# Substitutions in a nanobody designed against a bacterial DUF2023 protein

The starting design, a 125-residue nanobody, sat across two helices, a strand and a loop of its target, a bacterial DUF2023 domain-containing protein. All structures and binding changes described here were computed, not measured.

Target: MKVLAHHIYEYKKGLRSLVLHTLDASYEAEAVRRLERNNISYLIRRVNKRKINIFFGNKACVHVVTSFGDKPLNAFTPEEDFILGIMLGYNRTEQCKRYLARKEIFEIEAETARDLSFLPSGSLEKTG

Starting nanobody: EVQLVESGGRLVRTGGSLRLSCAASGYTSDTYLMGWFRQAPGKEREVVAAISLFLGSTWYADSVKGRFTISRDNAKNTVYLQMNSLKPEDTAVYYCARANYYSSGDTDPVYYNYWGQGTQVTVSS

Structure prediction before any mutation:
């Protein structure tokens, strides 16, 4: 819960537009309560029996993630994965390299394979 | 799939009261907000009231505050809009809407994912 409070602070200061936070499912009700009382838009996705993902922040960003459908992060298309990474504030160039690798288009740099894992899931061999 | 069915719209005189109902079928666990919107002829659809299904927090447009009350019955998957002190400007098609994520105070219909068919409310002078 301390990490959630810090992320809420960062969002309220304008440092992030969208936050993705993984939390033990037992904390779901408290997390929701904090987000609603702070007037912050959010979406809950279940990872497994014990873990949930909370996407929270700007309402447009949350709406976009909602539109991808209820599915695990490793089932995102290259386009969805790219949009998410940009919204989360990840390095734009590295997200572009990751996108191209996932589309199996030209290798932009020989070294990109070493740095392709910027999100919790996803593989160059997987197709959405 | 979730389906929303409004009922209760009718003709009523100025100063009258009316209760609208919105029954949800095909319930999903992902409902966060329920809201009532209205659209008068030639106007854009506008939010009237909304309720958070976790905390029960409510929001009202200024034009209806103090006259309309949104409430819910979770056991029946039904949301109500009690409308009192009705005015001719309340004449509109009223829509029930549902969001599968939480967005506080959102007045923009684009953030609601599912919509009912609408029920006509007409307030005569």
């Amino acid at each position: 819960m301390k990490v959630l409070a810090h992320h809420i602070y960062e969002y309220k200061k304008g440092l992030r537009s969208l936050v993705l936070h993984t939390l033990d499912a037992s904390y779901e009700a408290e997390a929701v309560r904090r987000l609603e009382r702070n007037n912050i838009s959010y979406l809950i996705r279940r990872v497994n029996k014990r873990k949930i993902n909370i996407f929270f922040g700007n309402k447009a960003c949350v709406h976009v993630v909602t539109s991808f459908g209820d599915k695990p992060l490793n089932a995102f298309t290259p386009e969805e994965d790219f949009i998410l990474g940009i919204m989360l504030g990840y390095n734009r160039t590295e997200q572009c390299k990751r996108y191209l690798a996932r589309k199996e288009i030209f290798e932009i740099e020989a070294e990109t394979a070493r740095d392709l894992s910027f999100l919790p899931s996803g593989s160059l061999e997987k197709t959405g | 799939e979730v389906q929303l069915v409004e009922s209760g719209g009718r003709l009523v005189r100025t100063g009258g009261s009316l209760r609208l109902s919105c029954a949800a079928s095909g319930y999903t666990s992902d409902t966060y907000l329920m809201g009532w919107f209205r659209q008068a002829p030639g106007k854009e659809r506008e939010v009237v009231a909304a309720i958070s299904l976790f905390l029960g927090s409510t929001w009202y447009a200024d034009s209806v505050k103090g006259r309309f009350t949104i409430s819910r019955d979770n056991a029946k998957n039904t949301v109500y809009l009690q409308m009192n002190s009705l005015k001719p400007e309340d004449t509109a098609v009223y829509y029930c809407a549902r969001a599968n994520y939480y967005s506080s105070g959102d007045t923009d219909p684009v953030y609601y994912n599912y919509w009912g068919q609408g029920t006509q409310v007409t307030v005569s002078s």

Numbering is sequential along each chain. In CDR1, Tyr32 lay against target strand residues Tyr42 and Ile44. In CDR2, Ser52, Phe54 and Leu55 met the target helix bearing Ala29, Val32, Arg33 and Glu36. In CDR3, Tyr102 paired with the strand, Ser103 and Ser104 hydrogen-bonded to the loop, and Tyr101, Asp106 and Tyr111 reached the other helix. Each mutant was made from, and compared with, the best design so far, termed the reference.

(1) The model suggested that Phe54Ile/Tyr111Arg loosened binding. In the reference, Phe54 rested on target Ala29 and Val32, and Tyr111 on target Lys59 and His63. The mutant could not be placed reliably. Losing either ring, or bringing a positive charge near Lys59, may have been responsible.

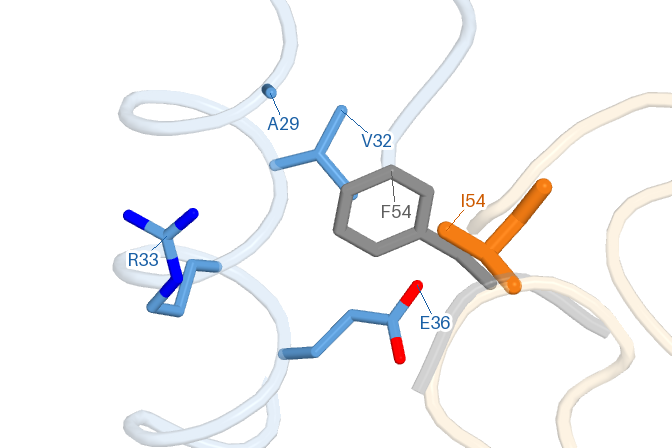
Phe54Ile overlaid on the reference pose, with the old side chain gray, the new one orange, and target Ala29, Val32, Arg33 and Glu36 blue. The close-ups each come from a single predicted structure, whose polar contacts are dashed; the description keeps to bonds found in a majority of the models.

(2) Asp30Asn was predicted to strengthen binding. Asp30, in CDR1, had no consistent partner, whereas Asn30 hydrogen-bonded to target Asp70. The neutral amide probably helped because it can donate a hydrogen bond to a carboxylate that aspartate would repel. This mutant became the reference.

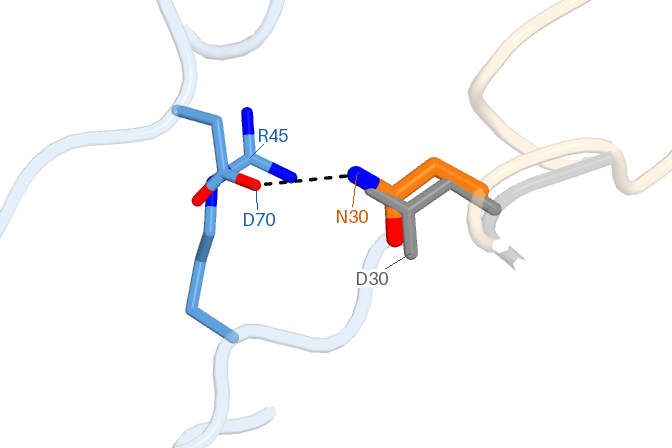
Asp30Asn with target Arg45 and Asp70.

(3) The Leu55Asp/Tyr111Phe mutant was expected to bind far worse. Leu55 had lain against target Arg33 and Glu36, and no dependable arrangement emerged for the mutant. A carboxylate beside Glu36 seemed a likelier cause than the hydroxyl lost from Tyr111, although the two were not separated.

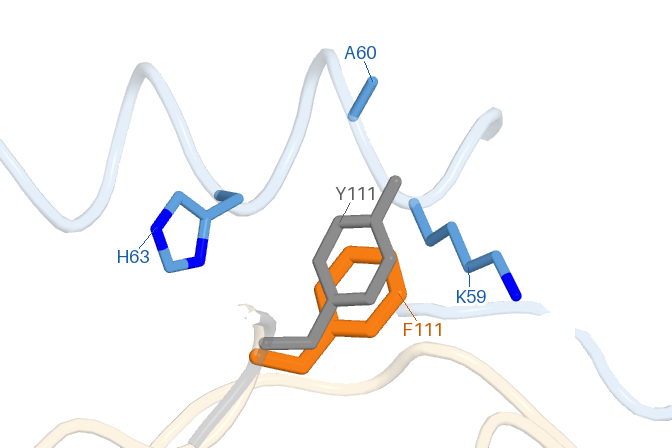
Tyr111Phe overlaid on the reference pose, with target Lys59, Ala60 and His63.

(4) According to the prediction, Tyr32Ile/Phe54Asp made the nanobody far worse at holding the target. Tyr32 had contacted target Tyr42 and Leu43 and hydrogen-bonded to the Ile44 backbone. The mutant's position was uncertain, but isoleucine offers no hydroxyl, and aspartate would probably suit the nonpolar target patch at Ala29 and Val32 poorly.

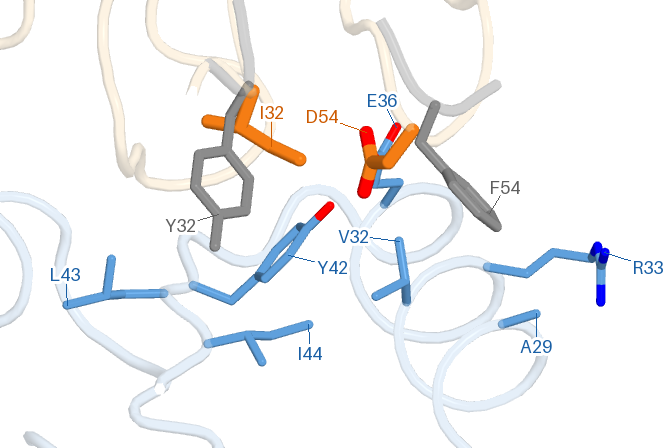
Tyr32Ile/Phe54Asp overlaid on the reference pose, with target Ala29, Val32, Tyr42, Leu43 and Ile44 among the residues drawn.

(5) Computed affinity after Ser104Pro stood about level with that of the reference. Proline gave up serine's hydrogen bond to the target Asn39 backbone but lay along Asn39, Ile40 and Ser41. Nanobody Tyr32 gained contact with target Ile44 and Ser103 a hydrogen bond to target Ser41, while Asp106 lost its packing against target Lys59. These changes apparently balanced, and the reference was kept.

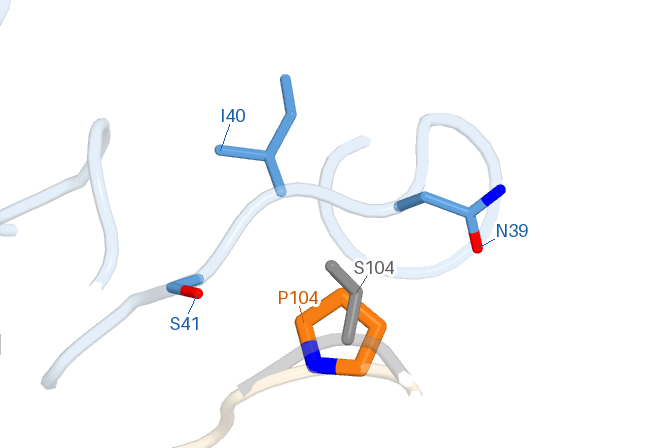
Ser104Pro with target Asn39, Ile40 and Ser41.

(6) The modeled complex suggested that Phe54Ile/Tyr111Ser loosened binding. Ile54 only grazed target Glu28, Val32 and Tyr42, and Ser111 scarcely reached target Lys59 and His63. Neither smaller side chain appeared to replace the close packing of the aromatic ring.

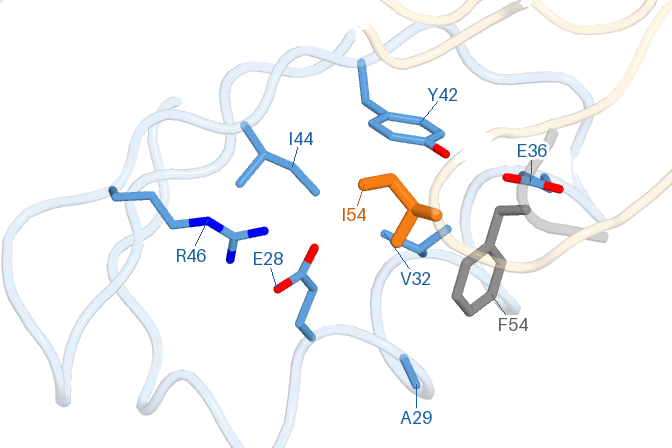
Phe54Ile with nearby target residues, including Glu28, Ala29, Val32 and Tyr42.

(7) Leu55Trp/Val110Gln was predicted to weaken binding greatly. Val110, in CDR3, had only brushed target His63, whereas Leu55 had fitted against target Arg33 and Glu36. Tryptophan may have been too bulky there, though no trustworthy structure was obtained to show it.

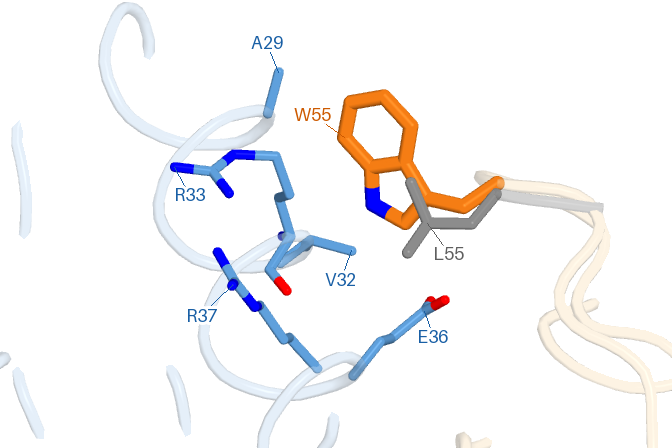
Leu55Trp with target Ala29, Val32, Arg33, Glu36 and Arg37.

(8) The Leu55Trp/Asn113Tyr mutant bound far worse in the model, and its placement was unresolved. Asn113, like Val110, had made only marginal contact with target His63. Two large losses sharing Leu55Trp pointed to crowding at position 55, without isolating it.

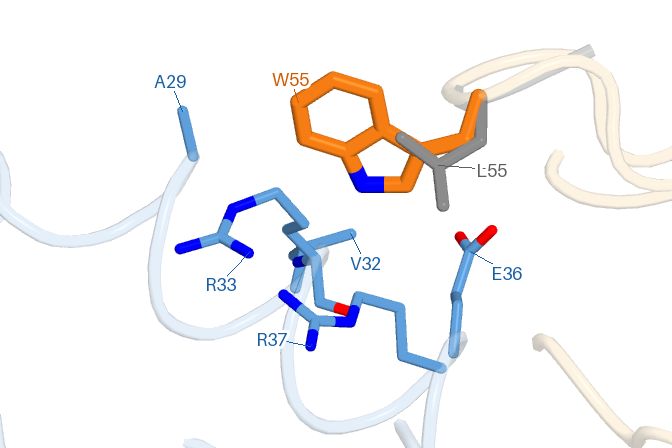
Leu55Trp shown beside target Ala29, Val32, Arg33, Glu36 and Arg37.

(9) By the prediction, Phe54Leu left the nanobody worse at holding the target. Leu54 kept target Val32 but no longer reached Ala29. Nanobody Leu55 gained contact with target Val32, and Tyr32 lost contact with target Leu43. This single substitution suggested that position 54 needed the size or flat face of the ring as well as its hydrophobicity.

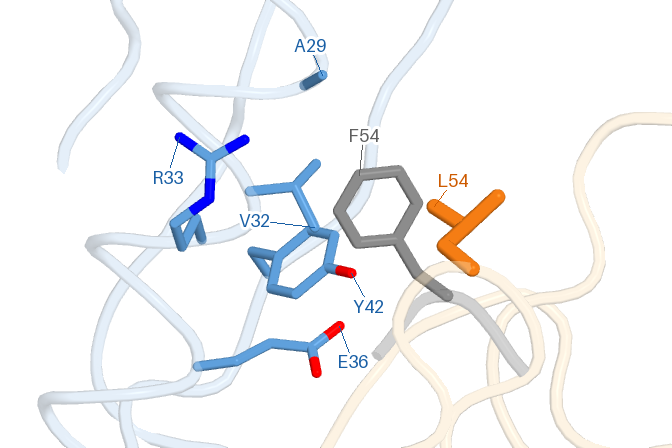
Phe54Leu with target Ala29, Val32, Arg33, Glu36 and Tyr42.

(10) Predicted affinity after Tyr102Asn fell far below that of the reference. Tyr102 had nestled among target Glu36, Ile40 and Tyr42, with a main-chain hydrogen bond to the Tyr42 backbone. The mutant had no well-defined binding mode. Asparagine retains the same backbone groups, so the loss probably reflected the missing ring, which may have held that pairing in place.

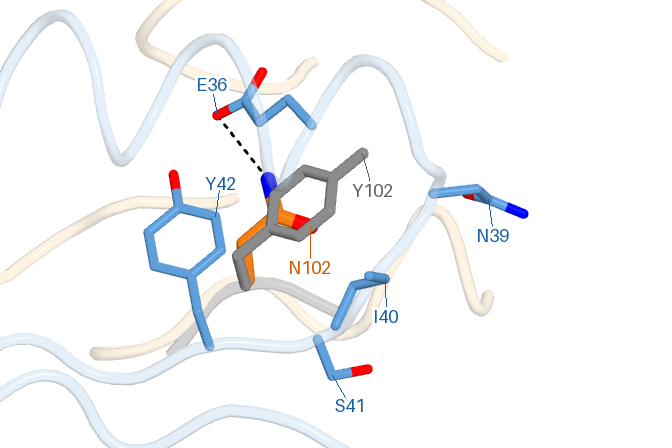
Tyr102Asn with target Glu36, Asn39, Ile40, Ser41 and Tyr42.

(11) The modeled complex suggested that Ser57Asp/Tyr101Phe tightened binding. Phe101 lost tyrosine's hydrogen bond to target His63 but kept its seat on Leu43, Val62, His63 and Thr66, a partly nonpolar site that may suit a plain ring. Position 57, in CDR2, made no persistent contact before or after. Nanobody Phe54 gained contact with target Glu36, and Ser103 a hydrogen bond to target Ser41. Neither substitution could be credited alone, and both entered the reference.

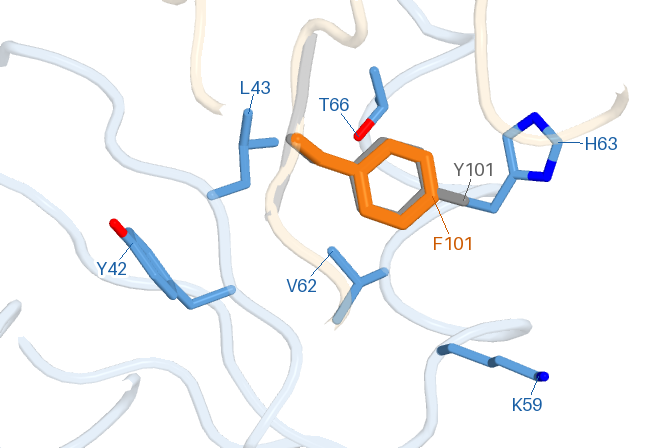
Tyr101Phe with target Tyr42, Leu43, Lys59, Val62, His63 and Thr66.

(12) Ser104Pro/Val110Ala was predicted to strengthen binding. Pro104 stayed against target Asn39 without serine's hydrogen bond, Ala110 skimmed target His63 as valine had, and Ser103 lost its bond to target Ser41. These contacts did not explain the gain. Ser104Pro alone had been neutral in an earlier reference, so Val110Ala, the combination or the changed background may have mattered. Both substitutions were carried forward.

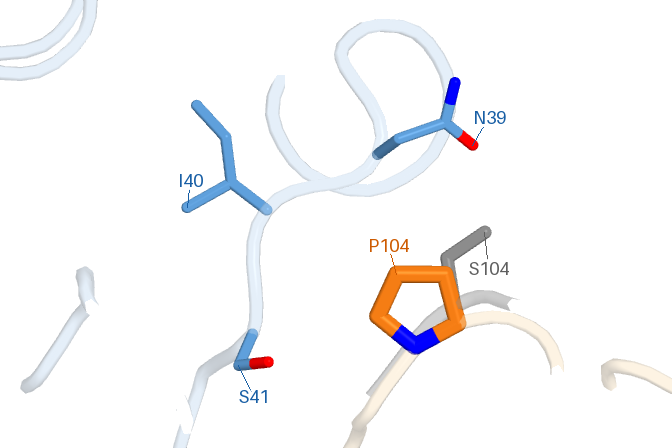
Ser104Pro shown beside target Asn39, Ile40 and Ser41.

(13) The Leu55Asp/Phe101Tyr mutant was expected to bind far worse, and it yielded no reliable complex. Leu55 had rested on target Glu36, which aspartate would probably repel, as proposed for mutant 3. Restoring the hydroxyl at nanobody position 101 may also have contributed.

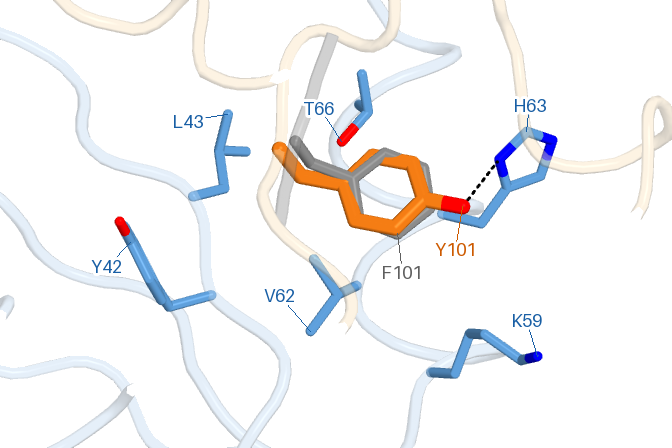
Phe101Tyr with target Tyr42, Leu43, Lys59, Val62, His63 and Thr66.

(14) According to the prediction, Pro104Lys/Tyr111Trp made the nanobody far worse at holding the target. Lys104 still met target Asn39, and Trp111 still covered target Lys59 and His63. Contact with target Arg33 passed from Phe54 to Leu55, and Ser103 regained its bond to target Ser41. Nanobody Asp57 came close to the like-charged target Glu36, a possible penalty, but the contacts did not fully explain so large a loss.

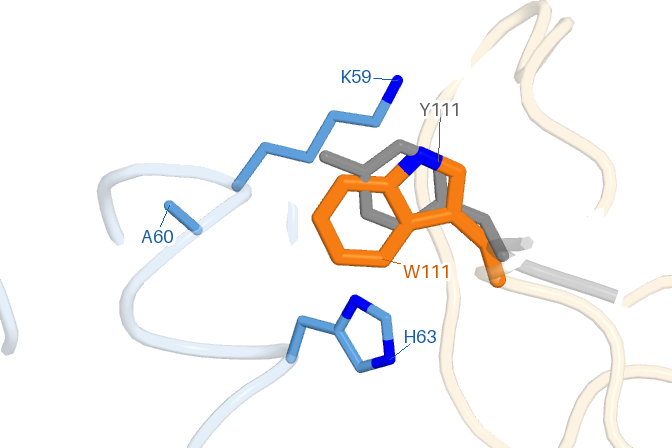
Tyr111Trp with target Lys59, Ala60 and His63.

(15) Computed affinity after Tyr32Arg/Phe101His stood far below that of the reference. Arg32 remained against target Tyr42 and formed a salt bridge with Glu28, but lost the hydrogen bond to the Ile44 backbone. His101 kept phenylalanine's partners and hydrogen-bonded to target His63, while Ser103 bonded to target Ser41. The new polar contacts may not have repaid the lost backbone bond or the cost of placing a polar ring against target Leu43 and Val62.

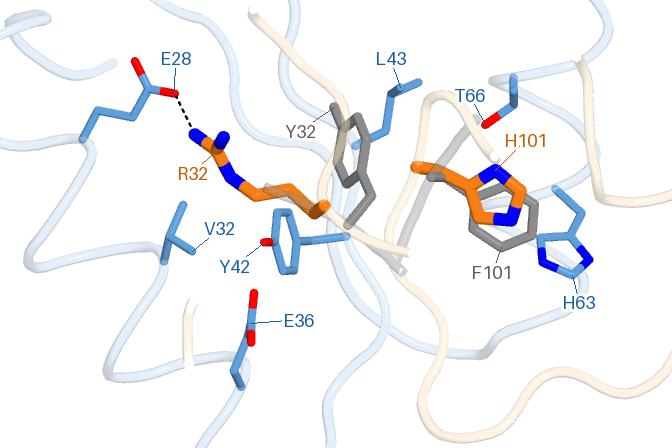
Tyr32Arg/Phe101His with target Glu28, Val32, Glu36, Tyr42, Leu43, His63 and Thr66.

(16) The modeled complex suggested that Phe101Tyr/Ser103Gly loosened binding greatly. Tyr101 added contact with target Lys59 and a hydrogen bond to His63. Nanobody Tyr32 and Leu55 gained contact with target Ile44 and Arg33, respectively. Ser103 had lightly touched target Ser41 and Lys59, and Gly103 grazed only Ser41. The contacts thus offered little explanation, though burying a hydroxyl or making CDR3 more flexible could have been costly.

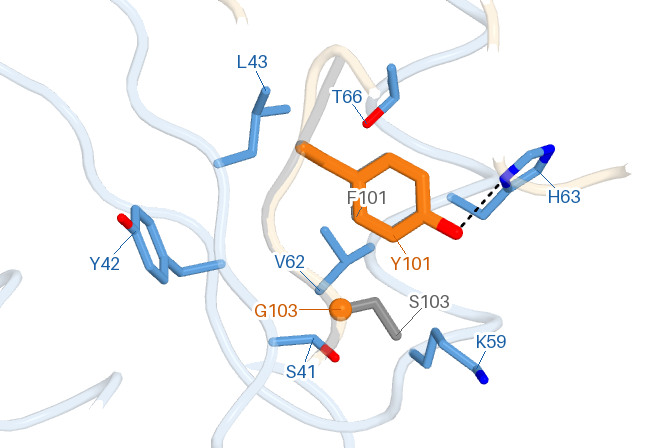
Phe101Tyr/Ser103Gly with target Ser41, Tyr42, Leu43, Lys59, Val62, His63 and Thr66.

(17) Tyr102Ile/Ser103Tyr was predicted to weaken binding sharply, and the mutant's contacts could not be assigned. Removing the ring that lay on target Glu36 and Tyr42 was a plausible cause, consistent with mutant 10. The larger Tyr103 may also have crowded target Ser41 and Lys59.

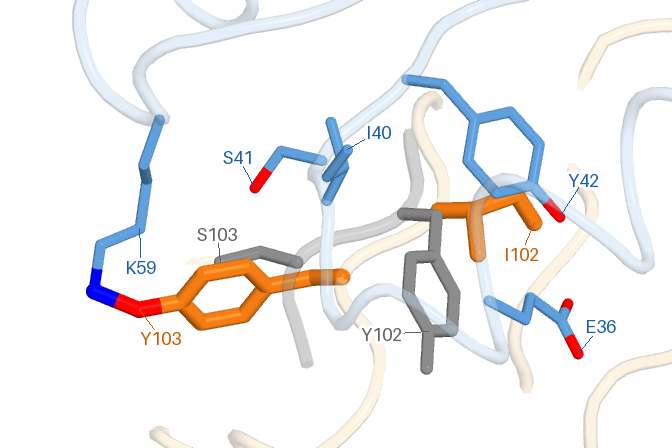
Tyr102Ile/Ser103Tyr with target Glu36, Ile40, Ser41, Tyr42 and Lys59.

The best design overall was mutant 12, which carried Asp30Asn/Ser57Asp/Tyr101Phe/Ser104Pro/Val110Ala. It was predicted to bind far better than the starting nanobody, and its interface was modeled with confidence.

Final nanobody: EVQLVESGGRLVRTGGSLRLSCAASGYTSNTYLMGWFRQAPGKEREVVAAISLFLGDTWYADSVKGRFTISRDNAKNTVYLQMNSLKPEDTAVYYCARANFYSPGDTDPAYYNYWGQGTQVTVSS

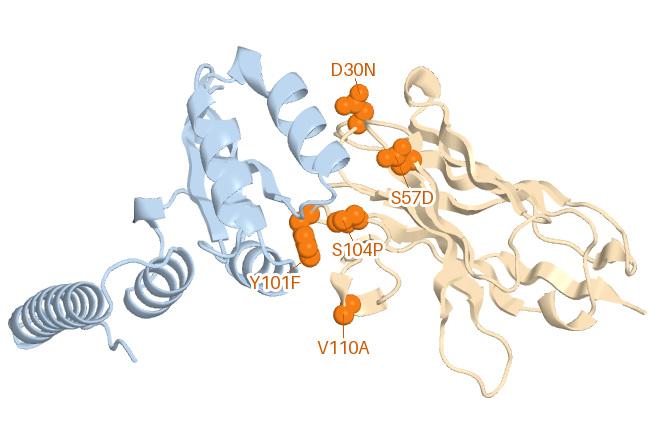
The final complex, with the target pale blue, the nanobody pale orange, and side chains that differ from the start as orange spheres.

The predictions favored an interface carried by aromatic side chains: Phe54 on target Ala29, Val32 and Arg33; Tyr102 on target Glu36 and Tyr42; and Phe101 on target Leu43, Val62, His63 and Thr66. These were flanked by Tyr32, bonded to the target Ile44 backbone, Tyr111 on target Lys59 and His63, and the medium-sized, nonpolar Leu55 on target Glu36. Single substitutions supported the rings at 54 and 102, while the other preferences in this group rested on paired changes. At the edges, the predictions favored asparagine over aspartate at 30, and proline at 104 together with alanine at 110. The hydrogen bond from Ser52 to target Glu36 and the salt bridge from Asp106 to target Lys59 were retained but never varied.

The changes to avoid, by the same predictions, were non-aromatic replacements at nanobody positions 54 and 102, and probably at 32 and 111, along with aspartate or tryptophan at 55, polar rings at 101, and the Pro104Lys/Tyr111Trp pair. Added hydrogen bonds and salt bridges did not reliably improve modeled binding when they came from altering these well-packed positions.